The target was ribonuclease D, an RNA-trimming enzyme, from a bacterium of the candidate phyla. Its site combined a hydrophobic patch, formed by a helix and nearby loops, with a polar rim bearing several basic side chains.

Target sequence: MRVKIIDTKEGLDKAVQKMKDETVLGLDTETRLFGNPPELCLVQIAAKTECWLIDPLAIEDISPLKEILEDPGIVKAIHFANFERAVLKPFGFELRGVFDTCTNSRKLRGRPACGGHNLKDVSLRELGIVMDKSYQRADWTVRPLTKGMKDYAALDAIVLVKLYEIFKGLKPRN

Starting minibinder, 81 residues: GIDHLEITLRQGRGISPFMQLVAEDVMKDRDDPDLDDEQREMVAAADALLKEGSNENAKAFTRAVAENLDIDIKITVVPDQ

In silico complex, binder last:
Amino acid sequence: MRVKIIDTKEGLDKAVQKMKDETVLGLDTETRLFGNPPELCLVQIAAKTECWLIDPLAIEDISPLKEILEDPGIVKAIHFANFERAVLKPFGFELRGVFDTCTNSRKLRGRPACGGHNLKDVSLRELGIVMDKSYQRADWTVRPLTKGMKDYAALDAIVLVKLYEIFKGLKPRN
Amino acid sequence: GIDHLEITLRQGRGISPFMQLVAEDVMKDRDDPDLDDEQREMVAAADALLKEGSNENAKAFTRAVAENLDIDIKITVVPDQ
């Protein structure tokens, strides 16, 4: 899996052109909640073989992402999409083509014997992937991102693509 | 994703602008016939919060979100201004 930091407008434009070739992307964000509204610190977008870590603190205009985020022909796999819609709404994004992996986990699996429907539990149950919690309370405004922060942030987006592939085969929602 | 949910509330004011946006988005799902009981409780808590933006309702909605995701929460109440 190839992970790229995107911290320039030119880099974002190039990444968007690659994203357009995908039929499904995993989408996650990192925030700092001490702002009002919360500060968007990172946008993670994953394809099958590549993950882009987009730095909205370095890129003042992330509007090129609208071409991806608002395209209903590209699935965005998101865990508890209510959160991402709320985080992205102040930036003028109207997400379309959303596949909510949390909602679909509930629909397809009901009340599992162990764990719940948070991303960590779903990833372990469906994929056998153990997700690291070391960075859940990290300060995501820190730059440069450490290797551990990059790996954590990328994995959160990567697993969403894998979950989509499993869940769509069982009970397509859209 | 959300691994834990941490919110800050101003004493006596209730709703944070971010949690209001989350609640408004949750309300868009209210007519989905496939919601389970926990999701319906979260919708009800979102509805209550949007009708009355008290600290009590903000805490209840935050807890309902955390229960839906089986994650930890931290709620901090700070003085108004």

At the start, the binder's first helix lay along target residues N82 to P90, its other two helices met the target's F80 and R106, and its N-terminus reached the target's F83 and Q136. All structures and binding outcomes here were computed, and none were measured.

## Mutant 1: positions 25 and 69

When D to Q at position 25 and L to W at position 69 were applied, predicted binding fell far below that of the starting design, which remained the lead. In the first helix, Q25 lost aspartate's salt bridge to the target's R85 and hydrogen bond to N82. In the third, W69 reached the target's F83 but lost the backbone hydrogen bonds to N118, while binder residues M42 and V65 left the target's F80. The bulky indole may have crowded this patch, although the two swaps' effects could not be separated.

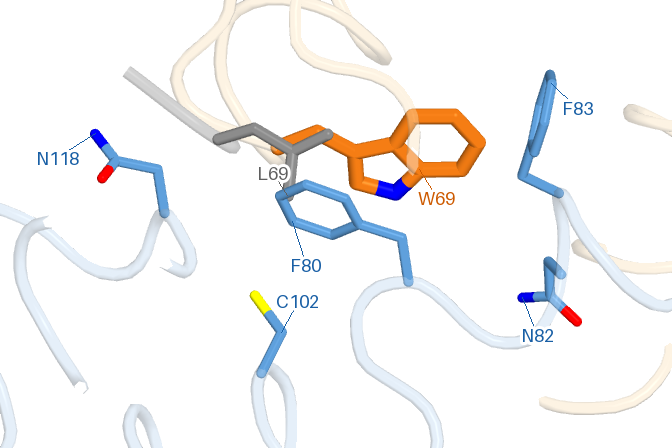
L to W at position 69 near target F80, F83 and N118, with the old side chain gray, the new one orange and target residues blue. Each close-up shows one of several predicted models, with close polar atoms joined by dashes; a bond that most other predictions lack is treated as absent in the text.

## Mutant 2: position 68

Relative to the current lead, N to M at position 68 was predicted to favor complex formation, and it was carried forward. This third-helix residue gave up a side-chain hydrogen bond to the target's R106, kept its backbone bond and packing there, and added contact with F80. Flexible, nonpolar methionine probably suited the space between an aromatic ring and an arginine's stem.

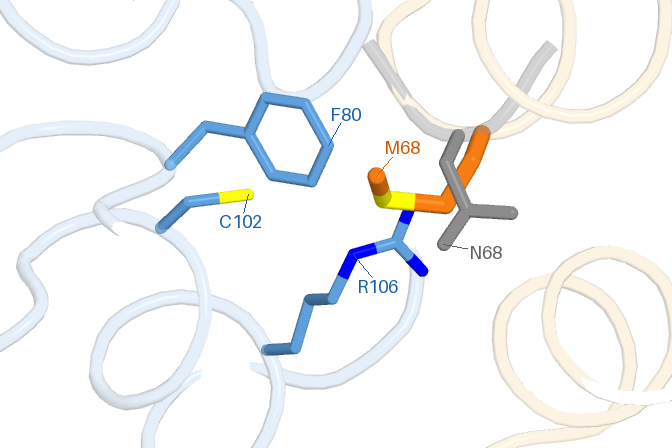
N to M at position 68, with target F80, C102 and R106.

## Mutant 3: positions 2 and 69

I to N at position 2 and L to K at position 69 left predicted binding flat, and neither was kept. The binder shifted, and its N2 formed hydrogen bonds with the target's T29 and T31. K69 traded backbone bonds to the target's N118 for a hydrogen bond to H79 and a salt bridge to E84, while still lying against F80. The new polar contacts may have offset those lost.

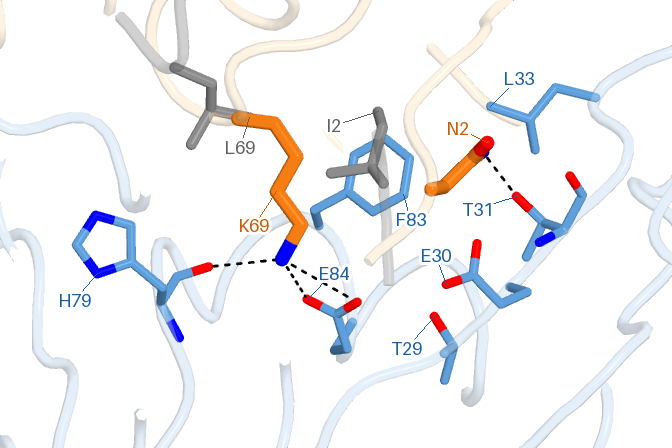
L to K at position 69 and I to N at position 2, with the old binder laid onto the new pose, near target T29, T31, H79 and E84.

## Mutant 4: positions 29 and 36

As for D to L at position 29 with D to E at position 36, the binder ended up with far worse predicted binding, and both were dropped. Leucine could not replace the first helix's hydrogen bond from D29 to the target's N82. The loop residue E36 still touched the target's R106 but without a salt bridge, and binder D34 left the target's K107. These polar losses may have added up.

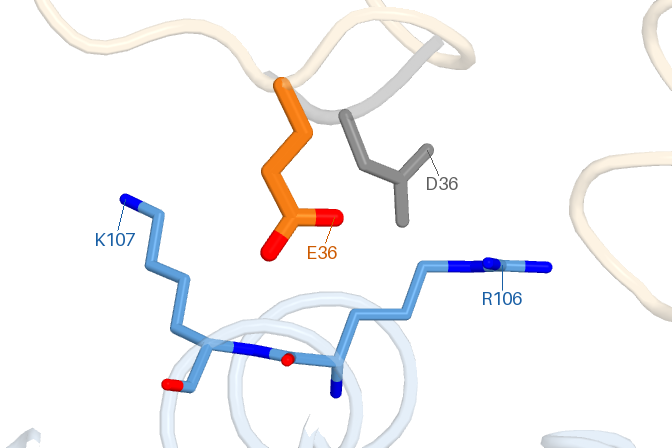
D to E at position 36, with target R106 and K107.

## Mutant 5: positions 2 and 25

I to W at position 2 and D to R at position 25 made a much poorer predicted binder than the current lead, which stayed in place. The pose moved, and W2 found no stable contact where isoleucine had rested on the target's F83. R25 put a positive charge beside the target's R85, replacing a salt bridge with likely repulsion. Either swap could have done the damage.

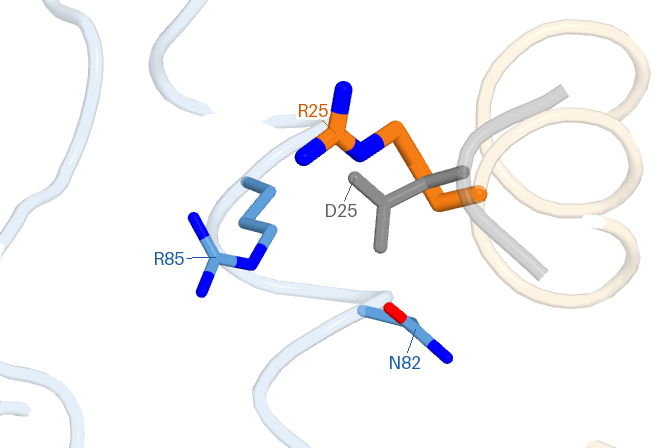
D to R at position 25, with target N82 and R85.

## Mutant 6: positions 2 and 72

The mutant with I to P at position 2 and D to P at position 72 showed a gain in predicted affinity and became the lead. P2 touched the target's F80 as well as F83, and binder G1 switched its backbone pairing from the target's T29 to H79. The loop residue P72 only grazed the target. A compact ring may have fitted the aromatic pair well, though loop stiffening at position 72 could also have helped.

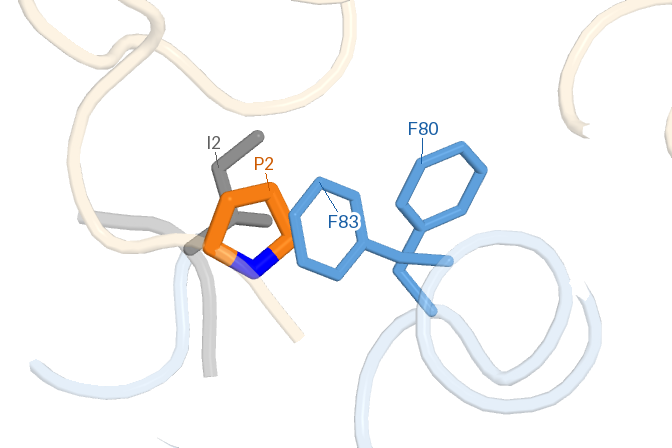
I to P at position 2, with target F80 and F83.

## Mutant 7: positions 36 and 73

With D to E at position 36 and I to V at position 73 applied, predicted binding went down, so the lead stood. E36 lost the salt bridge and most contact with the target's R106, and binder D34 again left the target's K107. Position 73, in a strand, had no stable target contact either way, making the disturbed acidic loop the likelier cause.

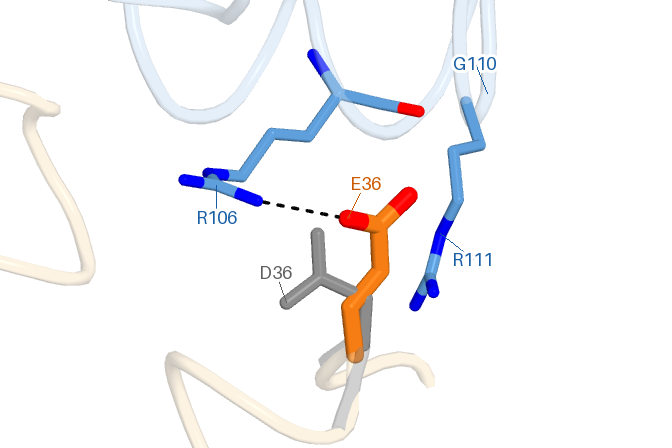
D to E at position 36, with target R106, G110 and R111.

## Mutant 8: positions 16 and 22

Relative to the current lead, S to T at position 16 and V to L at position 22 seemed to favor the modelled complex, and both were kept. In the first helix, valine had reached only the target's A86, whereas leucine also reached F80 and N82. The loop residue T16 merely brushed the target's N36, so fuller packing by leucine was the more plausible, though unproven, explanation.

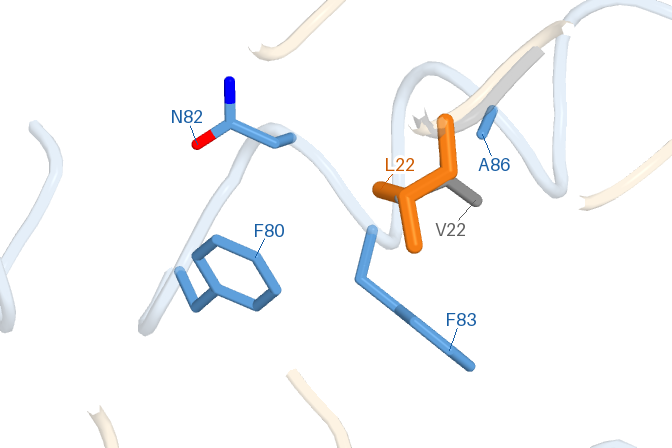
V to L at position 22, with target F80, N82, F83 and A86.

## Mutant 9: position 25

D to T at position 25 left computed binding level and was not adopted. Threonine lost the salt bridge to the target's R85 but stayed against that residue and hydrogen-bonded to the backbone of N82. A negative charge here thus appeared dispensable when a small polar side chain preserved hydrogen bonding.

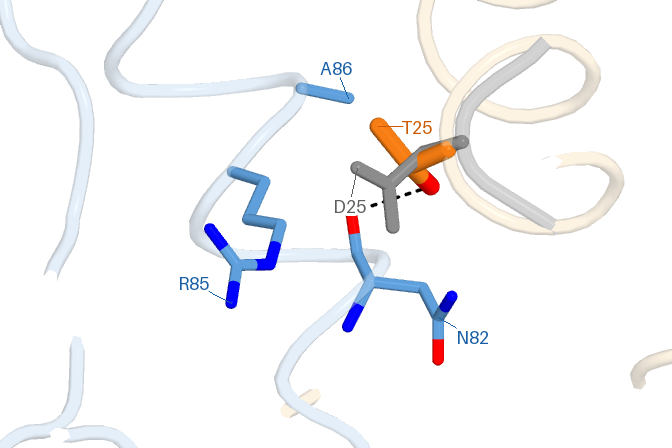
D to T at position 25, with target N82, R85 and A86.

## Mutant 10: positions 26 and 71

After V to L at position 26 and I to H at position 71, the binder was predicted to bind worse, and the pair was discarded. L26 added first-helix contact with the target's F80, while the loop residue H71 exchanged packing against the target's N118 for a hydrogen bond to Q136. Binder G1, D3 and D25 each lost a backbone hydrogen bond, which perhaps outweighed the additions.

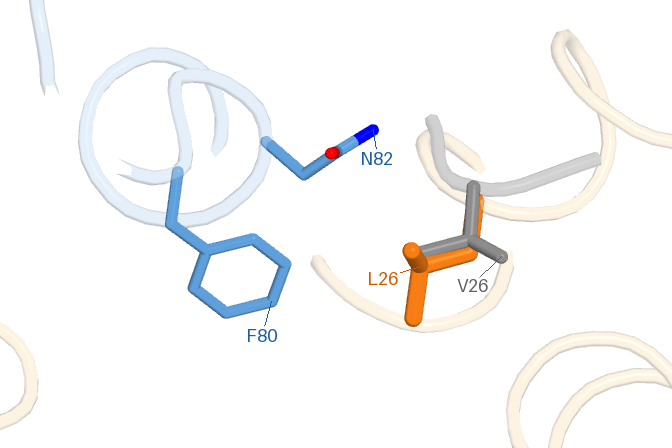
V to L at position 26, with target F80 and N82.

## Mutant 11: positions 29 and 39

D to H at position 29 and Q to L at position 39 made a binder predicted to match the current lead, without replacing it. Histidine preserved the hydrogen bond to the target's N82, and leucine, in the second helix, lay against R106 as glutamine had. Each apparently filled its predecessor's role.

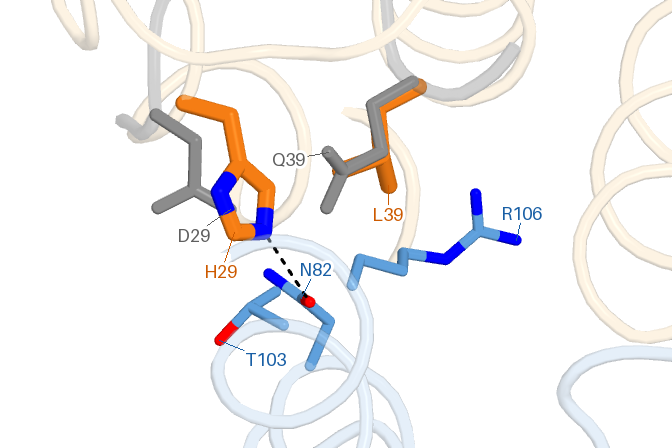
Q to L at position 39 and D to H at position 29, with target N82, T103 and R106.

## Mutant 12: positions 18 and 22

The mutant with F to Y at position 18 and L to R at position 22 showed a loss in predicted affinity and was set aside. Y18 gained the target's P37 but lost F83, and R22 hydrogen-bonded to the target's N82 but lost F80. Both first-helix swaps brought polar groups to a patch that probably preferred hydrocarbon.

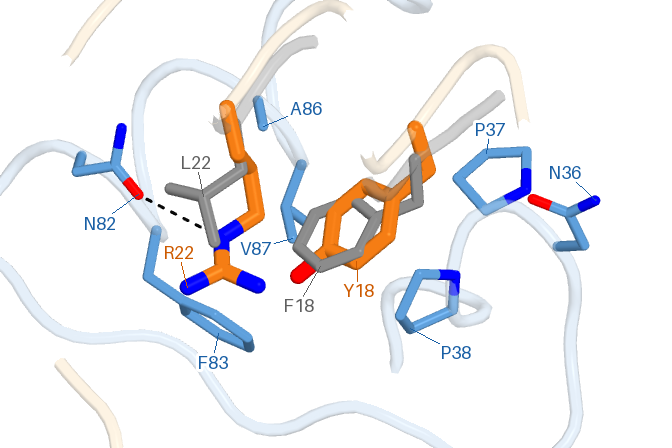
F to Y at position 18 and L to R at position 22, with target P37, N82, F83 and A86.

## Mutant 13: position 34

When D to W at position 34 was applied, predicted binding stayed flat and the lead was unchanged. This loop residue lost its salt bridge to the target's K107 but still lay against that lysine and also reached P172. Added packing may have compensated for the charge.

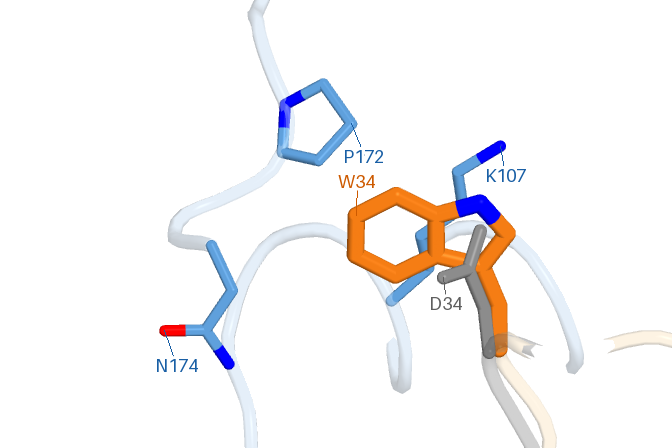
D to W at position 34, with target K107, P172 and N174.

## Mutant 14: positions 38 and 71

Against the current lead, E to A at position 38 and I to V at position 71 seemed to leave modelled complex formation unaffected, and neither was retained. Alanine removed the second helix's salt bridge to the target's R106, and valine scarcely reached N118. Neither contact appeared essential, the former perhaps because binder D36 also paired with that arginine.

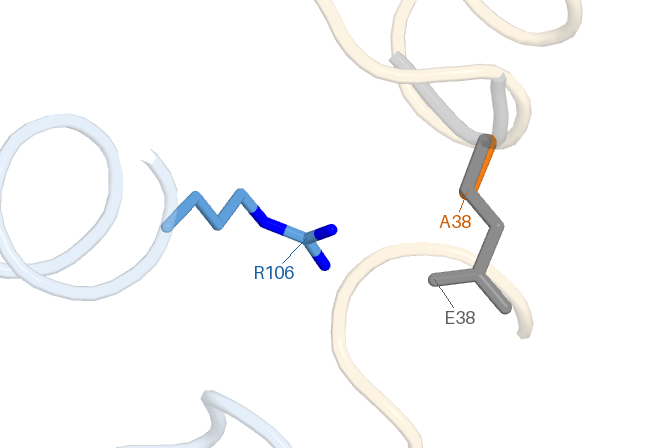
E to A at position 38, with target R106.

## Mutant 15: position 74

K to R at position 74 left expected binding level and was not kept. On the binder's second strand, lysine had only skimmed the target's R137. Arginine brought a like charge close to it, apparently at little cost on this edge of the interface.

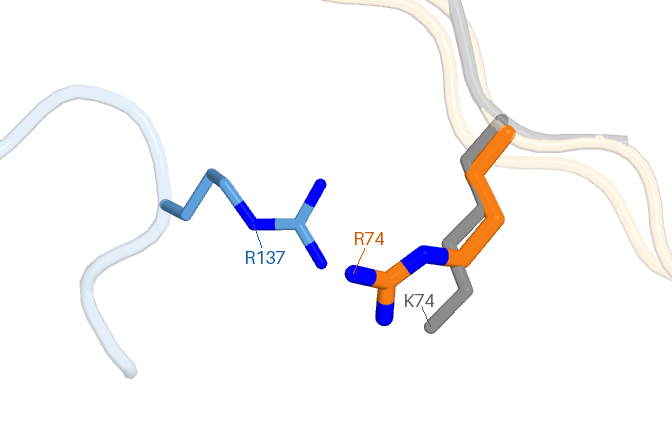
K to R at position 74, with target R137.

## Mutant 16: positions 36 and 38

As for D to E at position 36 with E to D at position 38, the binder was predicted to bind about as well as before, and the lead held. Both acids formed salt bridges with the target's R106, suggesting that E36 was tolerable when that pairing survived. The contacts did not reveal why it survived this time.

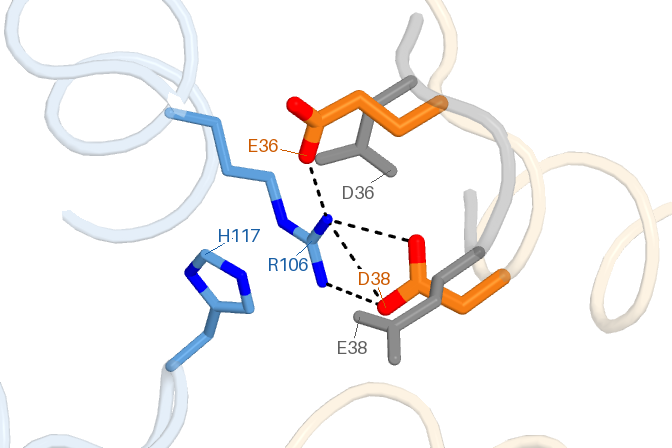
D to E at position 36 and E to D at position 38, with target R106 and H117.

## Mutant 17: position 72

P to N at position 72 made an equivalent predicted binder, so proline stayed. Proline had grazed the target's Q136, and asparagine was just as marginal at R137. This suggested that mutant 6 owed more to P2, although removing the binder's D72 might also have mattered.

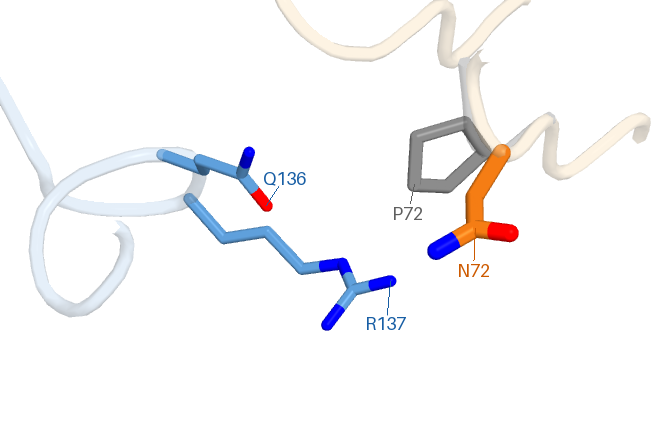
P to N at position 72, with target Q136 and R137.

## The final design

The best design was mutant 8, carrying I to P at position 2, S to T at 16, V to L at 22, N to M at 68 and D to P at 72. Its predicted binding was far better than the start's, and its interface was modelled with confidence.

Final sequence: GPDHLEITLRQGRGITPFMQLLAEDVMKDRDDPDLDDEQREMVAAADALLKEGSNENAKAFTRAVAEMLDIPIKITVVPDQ

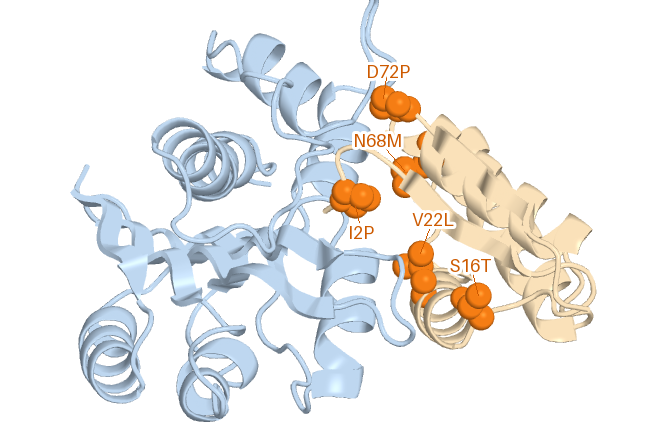
The final complex, with the target pale blue, the binder pale orange and side chains that differ from the start as orange spheres.

## What the target wanted

The predictions favored nonpolar coverage of the target's F80, F83 and A86: a compact proline at binder position 2, phenylalanine at 18, leucine at 22 and methionine at 68. Leucine at 69 added packing and backbone bonds to the target's N118, though a pairing of lysine there with asparagine at 2 did about as well.

Around that patch, they favored a small hydrogen-bonding residue at binder position 25 and a polar one at 29, both facing the target's N82, and an acid at 36 paired with R106, most dependably aspartate. Binder positions 34, 38, 39, 72 and 74 tolerated change.

The cautions all came from paired swaps, so individual blame remained uncertain. The predictions argued against tryptophan at 2 or 69, glutamine or arginine at 25, leucine at 29, leucine at 26 with histidine at 71, and added polarity at 18 and 22.